# Side-chain swaps in a minibinder for a halobacterial solute receptor

The target is an extra-cytoplasmic solute receptor from Halobacteria.

Target sequence: MTTKIKSRRRFLGTVGSASVVGITGCLSVSSDNSSGGAEDYPSNPIQTIIPFSEGGGVDRSVRELQSFFEESIDGRLRLEYRPGGGTQIGQQAVLDANSDCYTVGVASLPAFNFTMITGGADYELSDFAWIGTKLVDPGVLRKHRDDDRFEDITDVIEYASENPGDLSVSTSGPYNQNVLGLALLQEVTGAEFNIVPYDGGGPSRNALVTREVDLVHANVYNSVNTTDDTEVLAIHAEENNWAELTDNAPTFSDALGFEQEKVPPSGPEVRYAWYTSTEAADEYSERLSILRESFEESVTSQEYEEYLSELSPPQERKRDFRPPDETEQLVQEKQDQMESHIDTMEEVI

Starting minibinder: MLTESELRLLKLQVMALLMEADEESDADPLAEGEEKEEERKFREEALERIAGEIRAIMEKYADDPELQEFAQKALDRVEKAIESNRRQ

Co-folded model of the target and the binder:
Amino acid sequence: MTTKIKSRRRFLGTVGSASVVGITGCLSVSSDNSSGGAEDYPSNPIQTIIPFSEGGGVDRSVRELQSFFEESIDGRLRLEYRPGGGTQIGQQAVLDANSDCYTVGVASLPAFNFTMITGGADYELSDFAWIGTKLVDPGVLRKHRDDDRFEDITDVIEYASENPGDLSVSTSGPYNQNVLGLALLQEVTGAEFNIVPYDGGGPSRNALVTREVDLVHANVYNSVNTTDDTEVLAIHAEENNWAELTDNAPTFSDALGFEQEKVPPSGPEVRYAWYTSTEAADEYSERLSILRESFEESVTSQEYEEYLSELSPPQERKRDFRPPDETEQLVQEKQDQMESHIDTMEEVI
Amino acid sequence: MLTESELRLLKLQVMALLMEADEESDADPLAEGEEKEEERKFREEALERIAGEIRAIMEKYADDPELQEFAQKALDRVEKAIESNRRQ
Repeated sequence: MTTKIKSRRRFLGTVGSASVVGITGCLSVSSDNSSGGAEDYPSNPIQTIIPFSEGGGVDRSVRELQSFFEESIDGRLRLEYRPGGGTQIGQQAVLDANSDCYTVGVASLPAFNFTMITGGADYELSDFAWIGTKLVDPGVLRKHRDDDRFEDITDVIEYASENPGDLSVSTSGPYNQNVLGLALLQEVTGAEFNIVPYDGGGPSRNALVTREVDLVHANVYNSVNTTDDTEVLAIHAEENNWAELTDNAPTFSDALGFEQEKVPPSGPEVRYAWYTSTEAADEYSERLSILRESFEESVTSQEYEEYLSELSPPQERKRDFRPPDETEQLVQEKQDQMESHIDTMEEVI
Repeated sequence: MLTESELRLLKLQVMALLMEADEESDADPLAEGEEKEEERKFREEALERIAGEIRAIMEKYADDPELQEFAQKALDRVEKAIESNRRQ
């Protein structure tokens, strides 16, 4: 049986020549008709479900990668915004879609995890097959530069242990990575803060700038604009790869002498993870491999790094690609951390 | 009257709405000019929808005072987020 080659064959090279024969493609086309249909994938836009409103953090994160991902996969994303139900509507929309890898979702942690903790969702973690995650914004604790009571994080922890509830710490809201990070720190150190949730990240960080609070729990990049007035006491990270943005602050675990897994950086970090359904992954494993490979290629590309480095401030150090199995582990860790601390988070409201 | 189990579930639904509001409230510190104004408008719409969802829960279960107290705290926080967003 002769195989007809329709797309591209690198041996001919149109570009120098092409490739009809797909060659190698046709090669590109000469891959077998696999049961996954990979030769024609993608042949339609990939619906990309964003579980929040247009213009938010998840939307910006997807758009930031979009052109690089589209070039890598030789296809298009079609962004659709499906907010509601604490992100449950978006996750359910992916699970209800055709299980053919033409629908992907983007998870914001911890909101994604919480939908399963509530007991209201008809799905569980095993229903999701991960593509990866690309950027991280690590958690930090900041003080005002004029606050002479504290030279370092050790001074702060000692003070908060000896004077429970006396130090106020602002957070961007009651049920987020800031509060989780503080809960983890209180558990391991015995410190007790007065956690003061604000009505958004901007108001929270500004409260420290004006000294309405003693401290803010935030993230490296979302608080970088306060650096003239505030300094980083410590960072939630395995290593501080952001020294120039964080006053060369130590990690919490190094400064305070505890095992890193007691306050894992994954709890207080900001991170988004791409996924499709397990059913799609099982039925179209070759298409899933293409999604995963294109995601890795685009995130780790020199072009994407250069794009990030040209932002103000430069953001190439946010790049922290995680493959599917590590992404799954991070999501499970966040689930476990939230389940262990949900009662504390309930009380902060 | 709600059972203890039903009340817990409804409180968790309200918490999920607060998590959604928290994520919708986070402005990009790097946004400028026209981009910032568009994002502010999308945030306002999102926060108003979330407030409406909390009010709907409160209206549907008006006879449970513990749910009313919890949901009112959540609604107050979302309304403060709306006010904060408008001042930007």

All structures and binding effects described here were computed rather than measured, and may be mistaken.

## Round 1: F42N

F42N, in the binder's second helix, left predicted binding about the same. Phe42 had rested against the target's Glu54, whereas the smaller, polar asparagine only grazed that residue and Ser53. The aromatic contact apparently contributed little, and the starting design remained the reference for comparison.

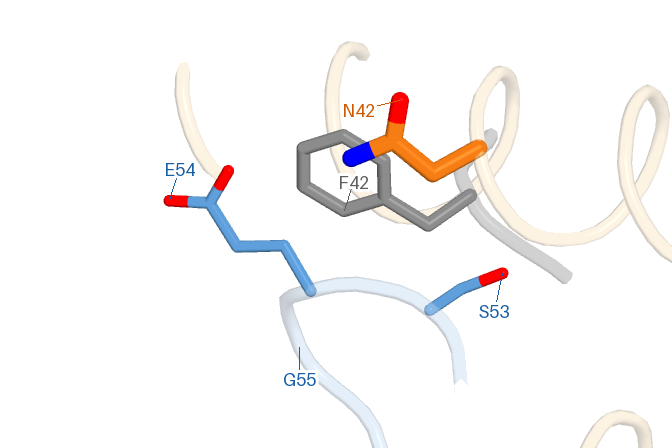
The F42N swap beside target Ser53, Glu54 and Gly55, with the old side chain gray, the new one orange and target residues blue. The close-ups each come from a single predicted structure, whose polar contacts are dashed; the text counts only contacts that most of the models share.

## Round 2: D28E

The calculation was indifferent to D28E, in the loop after the binder's first helix. Asp28 had formed a salt bridge with the target's Arg60, which gave way to a hydrogen bond from the backbone of Glu28. A new salt bridge between binder Lys11 and target Glu346 may have offset the loss. Asp28 stayed.

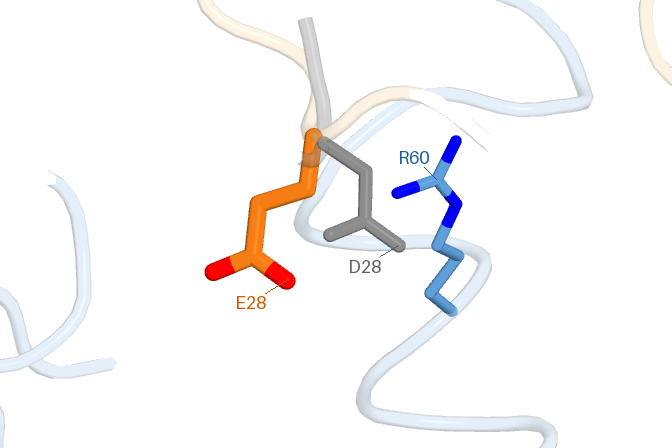
The D28E swap beside target Arg60.

## Round 3: L18I

L18I, in the first helix, was not expected to alter affinity appreciably. Leucine had touched the target's Tyr175 and Ile349, while isoleucine touched Tyr175 and Pro174. Binder Met19 gained contact with target Pro110, but binder Asp22 and Arg77 lost hydrogen bonds. These changes seemed to balance, and leucine was retained.

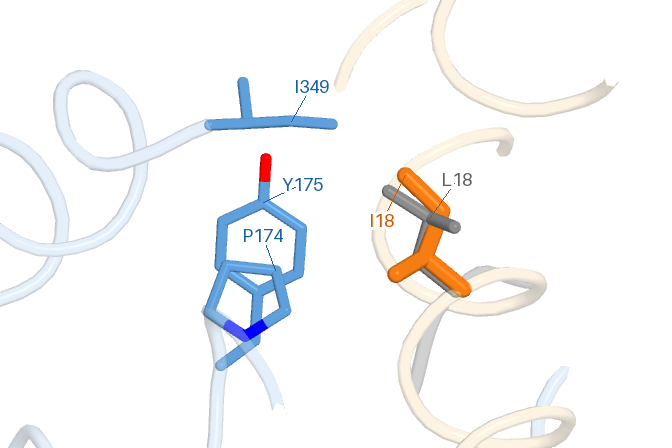
The L18I swap near target Pro174, Tyr175 and Ile349.

## Round 4: E24R

With E24R, the design was predicted to bind more weakly. Glu24, late in the first helix, had lain against the target's Phe52 and Ser53, hydrogen bonding to both the backbone and side chain of the serine. Arginine kept the side-chain bond but shifted its backbone bond to target Glu54, and neighboring Glu23 lost its bond to target Tyr272. A long cation probably fitted this loop less well than a carboxylate, which can accept bonds from both amide and hydroxyl groups. The swap was dropped.

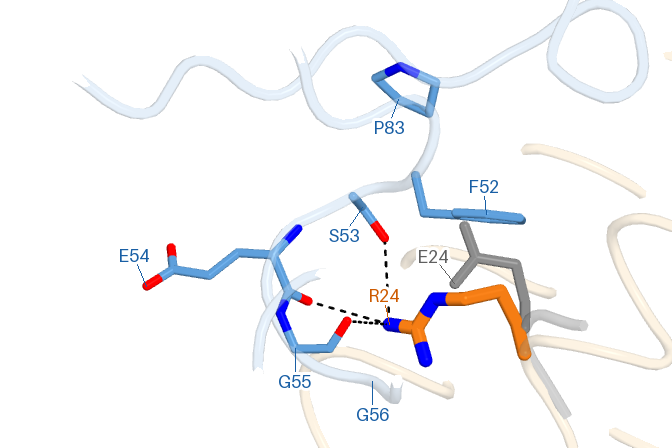
The E24R swap at the target loop containing Phe52, Ser53 and Glu54.

## Round 5: E24A

E24A also gave a poorer predicted binder. Alanine made no lasting contact with the target, forfeiting the glutamate's hold on Phe52 and Ser53, and binder Arg77 lost contact with target Pro174. Since alanine adds neither bulk nor positive charge, the result suggested that Glu24 was useful in its own right. It stayed in the reference.

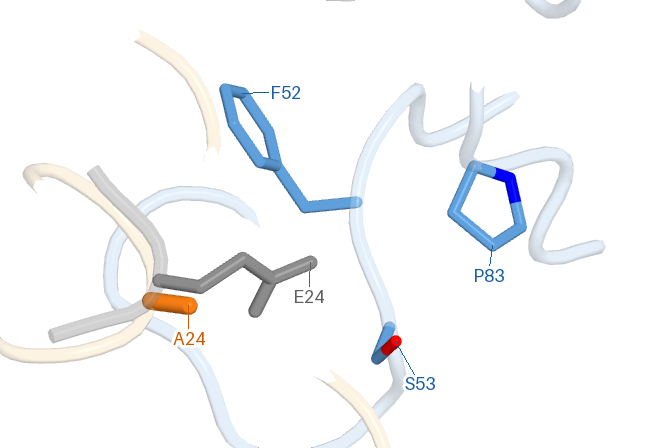
The E24A swap near target Phe52, Ser53 and Pro83.

## Round 6: L12H

L12H, in the first helix, was predicted to improve binding. Leucine had leaned on the target's Thr118. Histidine preserved that contact and also reached target Glu346, touching it and forming a hydrogen bond, while binder Met19 gained contact with target Pro110. The imidazole plausibly suited this spot because it offers both a flat packing surface and a donor for the nearby carboxylate. This design became the reference.

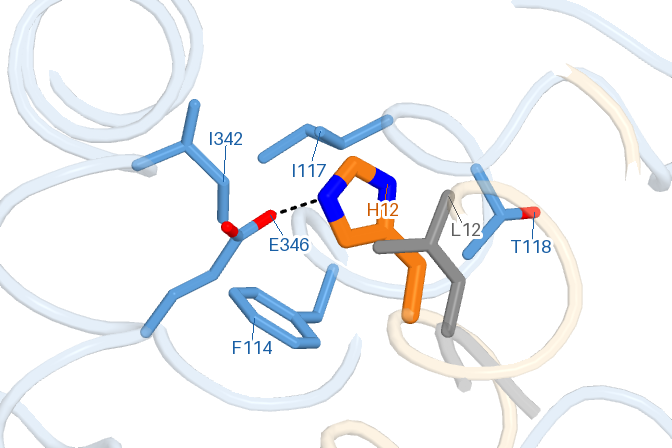
The L12H swap near target Phe114, Thr118 and Glu346.

## Round 7: E53D

Predicted affinity was essentially unchanged by E53D, in the second helix. The binder's Glu53 had hydrogen bonded to the backbone of target Gly85, but the shorter aspartate had no persistent partner. Binder Leu18 also lost contact with target Pro174. Neither interaction appeared essential, and the swap was not carried forward.

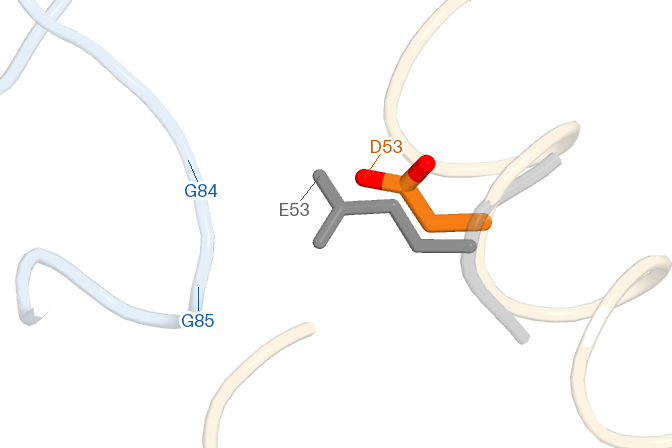
The E53D swap beside target Gly84 and Gly85.

## Round 8: M15W

The calculation disfavored M15W. Met15, in the first helix, had nestled against the target's Phe114, Tyr175 and Glu346. Tryptophan met the same residues and added a hydrogen bond to Tyr175, but the salt bridge between binder Arg8 and target Asp343 disappeared. The rigid indole may have shifted the helix where flexible methionine had fitted easily, at a cost the extra bond did not repay. Methionine was kept.

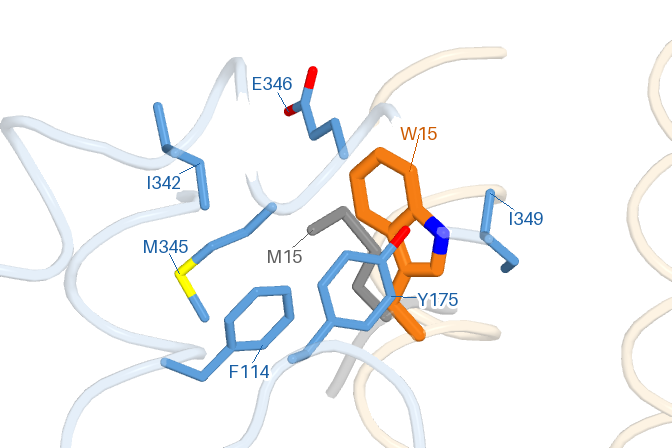
The M15W swap among target Phe114, Tyr175 and Glu346.

## Round 9: E20N

E20N, in the first helix, was expected to reduce affinity. Glu20 had fitted against the target's Phe52, Gly84 and Gly86, hydrogen bonding to the backbone of both glycines. Asparagine still touched Phe52 and Gly86 but bonded to the backbone of Thr87 instead. Being shorter and neutral, it was probably a poorer partner for this glycine-rich loop, and it was not adopted.

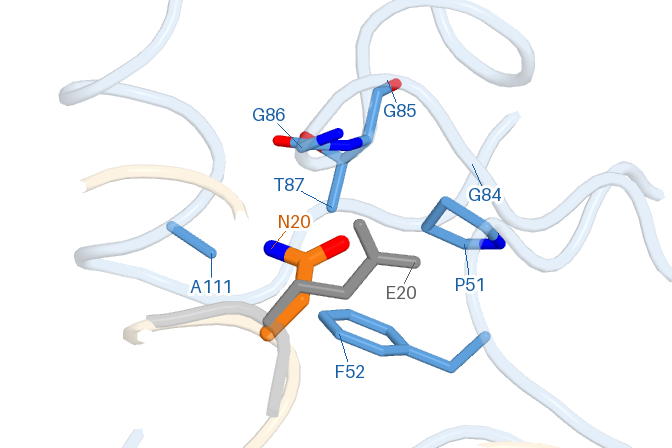
The E20N swap near target Phe52, Gly84, Gly86 and Thr87.

## Round 10: E20Q

E20Q was likewise predicted to impair binding. Glutamine retained the glutamate's packing and its bond to target Gly86, added contact with Thr87, and traded the Gly84 backbone bond for one to Pro51. Because glutamine matches glutamate in length, reach alone could not explain the outcomes at this position. Both amides lacked the charge and the Gly84 bond, suggesting that the loop's backbone NH groups preferred a carboxylate. Glu20 remained.

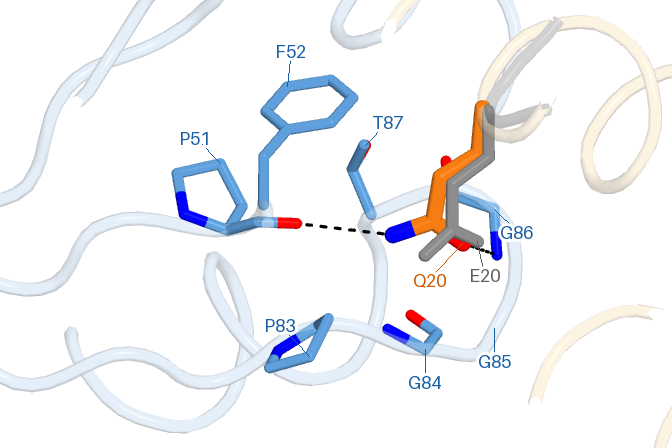
The E20Q swap near target Pro51, Phe52, Gly84 and Gly86.

## Round 11: H12R

H12R produced a predicted binder on a par with the reference. Arginine maintained contact with the target's Thr118, touched Ile342, and replaced histidine's hydrogen bond to Glu346 with a salt bridge. Either residue could thus combine packing with a polar link to Glu346, which the original leucine could not. A full positive charge brought no evident advantage, so histidine stayed.

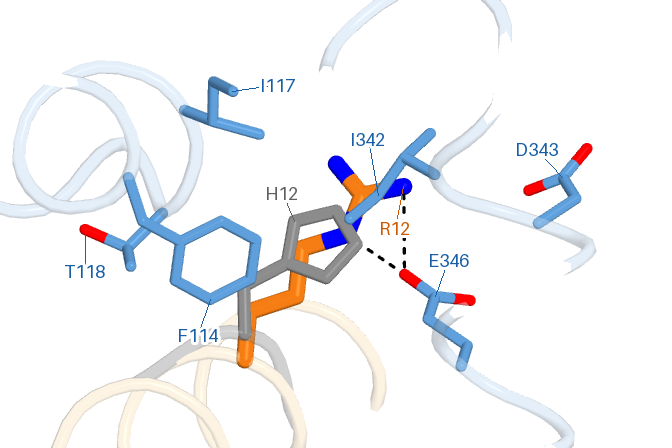
The H12R swap near target Thr118, Ile342 and Glu346.

## Round 12: R49A

R49A, in the second helix, made little difference to predicted binding. Arginine had lain against the target's Pro83, and alanine lost that contact. Elsewhere, binder Asp22 let go of target Ser172, while binder Lys11 paired with target Glu346 and binder Asp26 bonded to the backbone of target Gly201. The Pro83 contact seemed dispensable amid such rearrangements, but the reference kept Arg49.

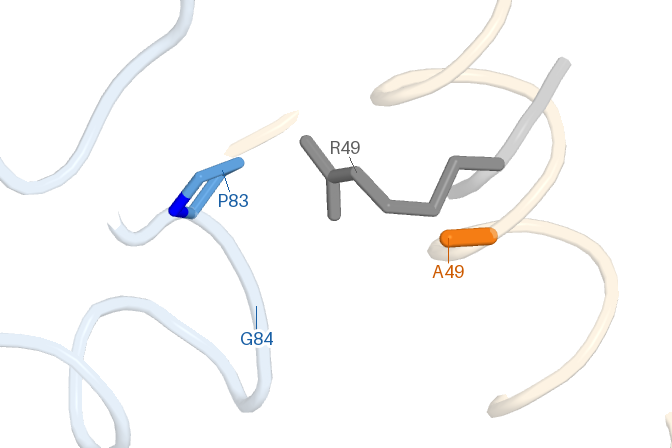
The R49A swap beside target Pro83 and Gly84.

## Round 13: A74I

The design carrying A74I, in the third helix, was predicted to bind more weakly. Alanine had only skimmed the target's Ile349, and isoleucine made firmer contact. However, binder Asp22 lost its hydrogen bonds to target Ser172 and Asn176. The added bulk may have disturbed the seating of the first helix, exchanging well-placed polar bonds for a modest hydrophobic gain. Alanine was retained.

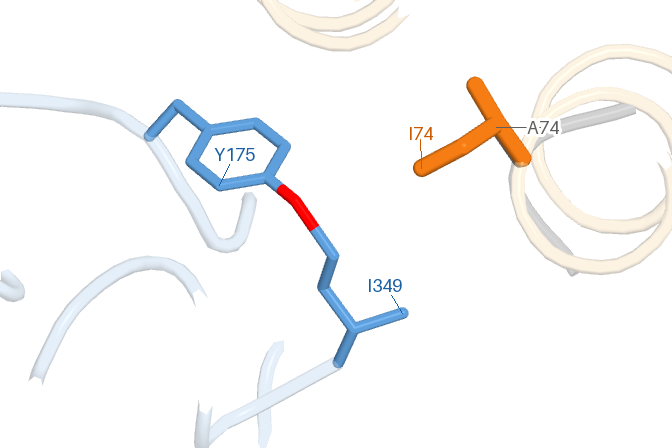
The A74I swap near target Tyr175 and Ile349.

## Round 14: L30I

The calculation neither favored nor disfavored L30I, in the loop after the first helix. Leucine had touched the target's Ser312, whereas isoleucine merely brushed Gln315. This contact probably carried little weight, and the reference was unchanged.

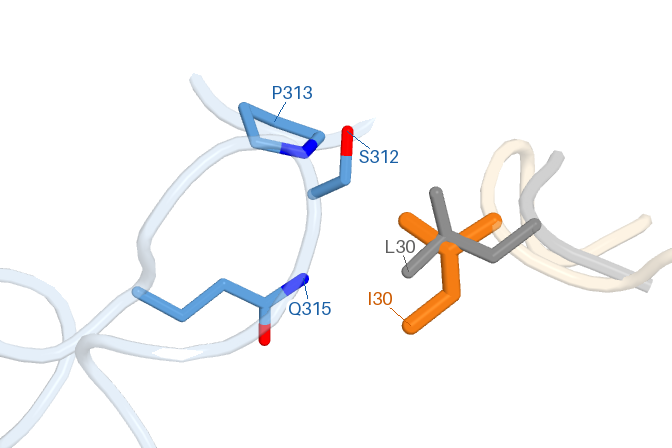
The L30I swap near target Ser312, Pro313 and Gln315.

## Round 15: D26E

D26E, in the same binder loop, was expected to enhance affinity. Both aspartate and glutamate formed a salt bridge with the target's Arg205, so the contacts alone did not explain the gain. The extra methylene might have allowed the charges to meet with less strain. Glu26 joined His12 in the new reference.

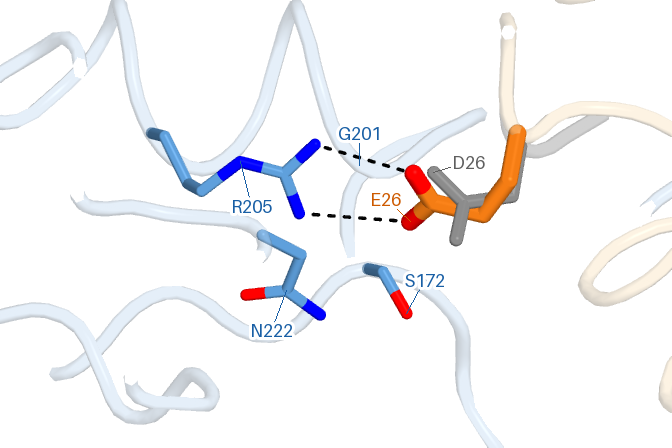
The D26E swap near target Ser172, Gly201, Arg205 and Asn222.

## Round 16: A81M

Predicted binding held roughly level with A81M, in the third helix. Methionine touched the target's Asp199 just as alanine had, while binder Asp22 lost its packing against target Asn176. The longer nonpolar chain seemed to find nothing more to grip beside an acidic residue, and it was set aside.

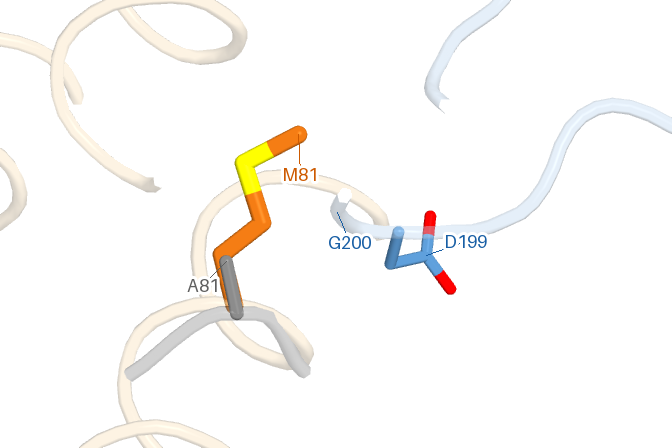
The A81M swap beside target Asp199 and Gly200.

## Round 17: F42L

F42L, in the second helix, had no clear effect on predicted affinity. Leucine made only glancing contact with the target's Glu54, where phenylalanine had lain closer. As with asparagine, losing the ring appeared to cost little. Phe42 stayed.

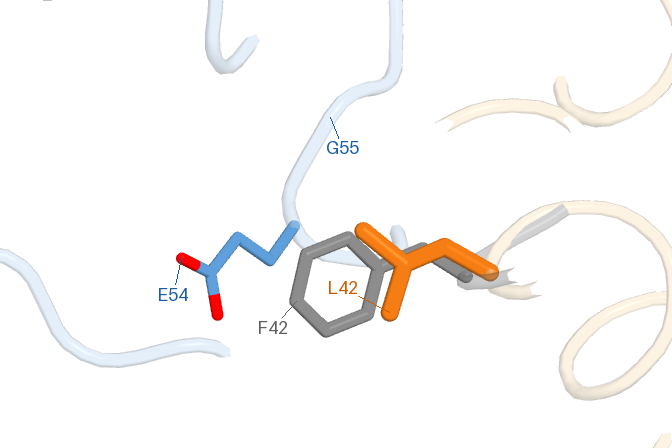
The F42L swap beside target Glu54 and Gly55.

## The resulting design

The best design overall carried L12H and D26E. It was a better predicted binder than the starting sequence, and its interface was modelled with confidence.

Final minibinder: MLTESELRLLKHQVMALLMEADEESEADPLAEGEEKEEERKFREEALERIAGEIRAIMEKYADDPELQEFAQKALDRVEKAIESNRRQ

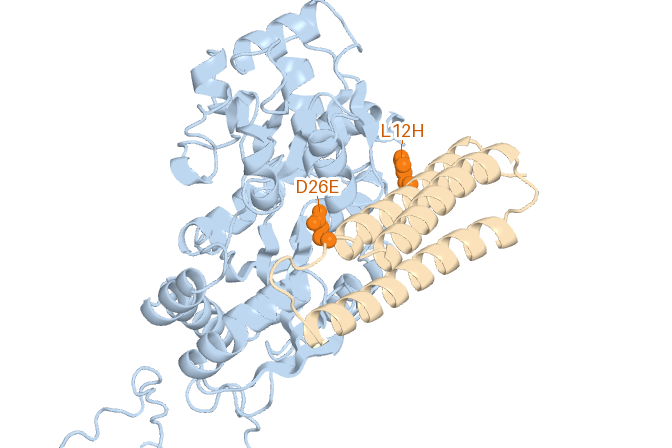
The final complex, with the target pale blue, the binder pale orange and the side chains changed by L12H and D26E shown as orange spheres.

## What the predictions favored

The binder's first helix carried most of the interface. The predictions favored glutamate at position 20, facing the backbone of target Gly84 and Gly86, and at position 24, facing target Ser53. They preferred methionine to tryptophan at position 15, against target Phe114 and Tyr175. Position 12 did best with histidine or arginine, able to touch target Thr118 while bonding to Glu346. In the following loop, glutamate was preferred to aspartate at position 26, opposite target Arg205.

Binder Met19 added hydrophobic contact with target Phe114 and Tyr175, while binder Arg8, Asp22 and Glu23 supplied polar links, though none of these was swapped directly. Binder positions 18, 28, 30, 42, 49, 53 and 81 tolerated the replacements tried without predicted gain.

The calculations argued against neutral amides at position 20, alanine or arginine at 24, and the bulkier residues tried at 15 and 74. Those larger side chains each gained a local contact while polar links elsewhere were lost, so a swap was best judged across the whole interface.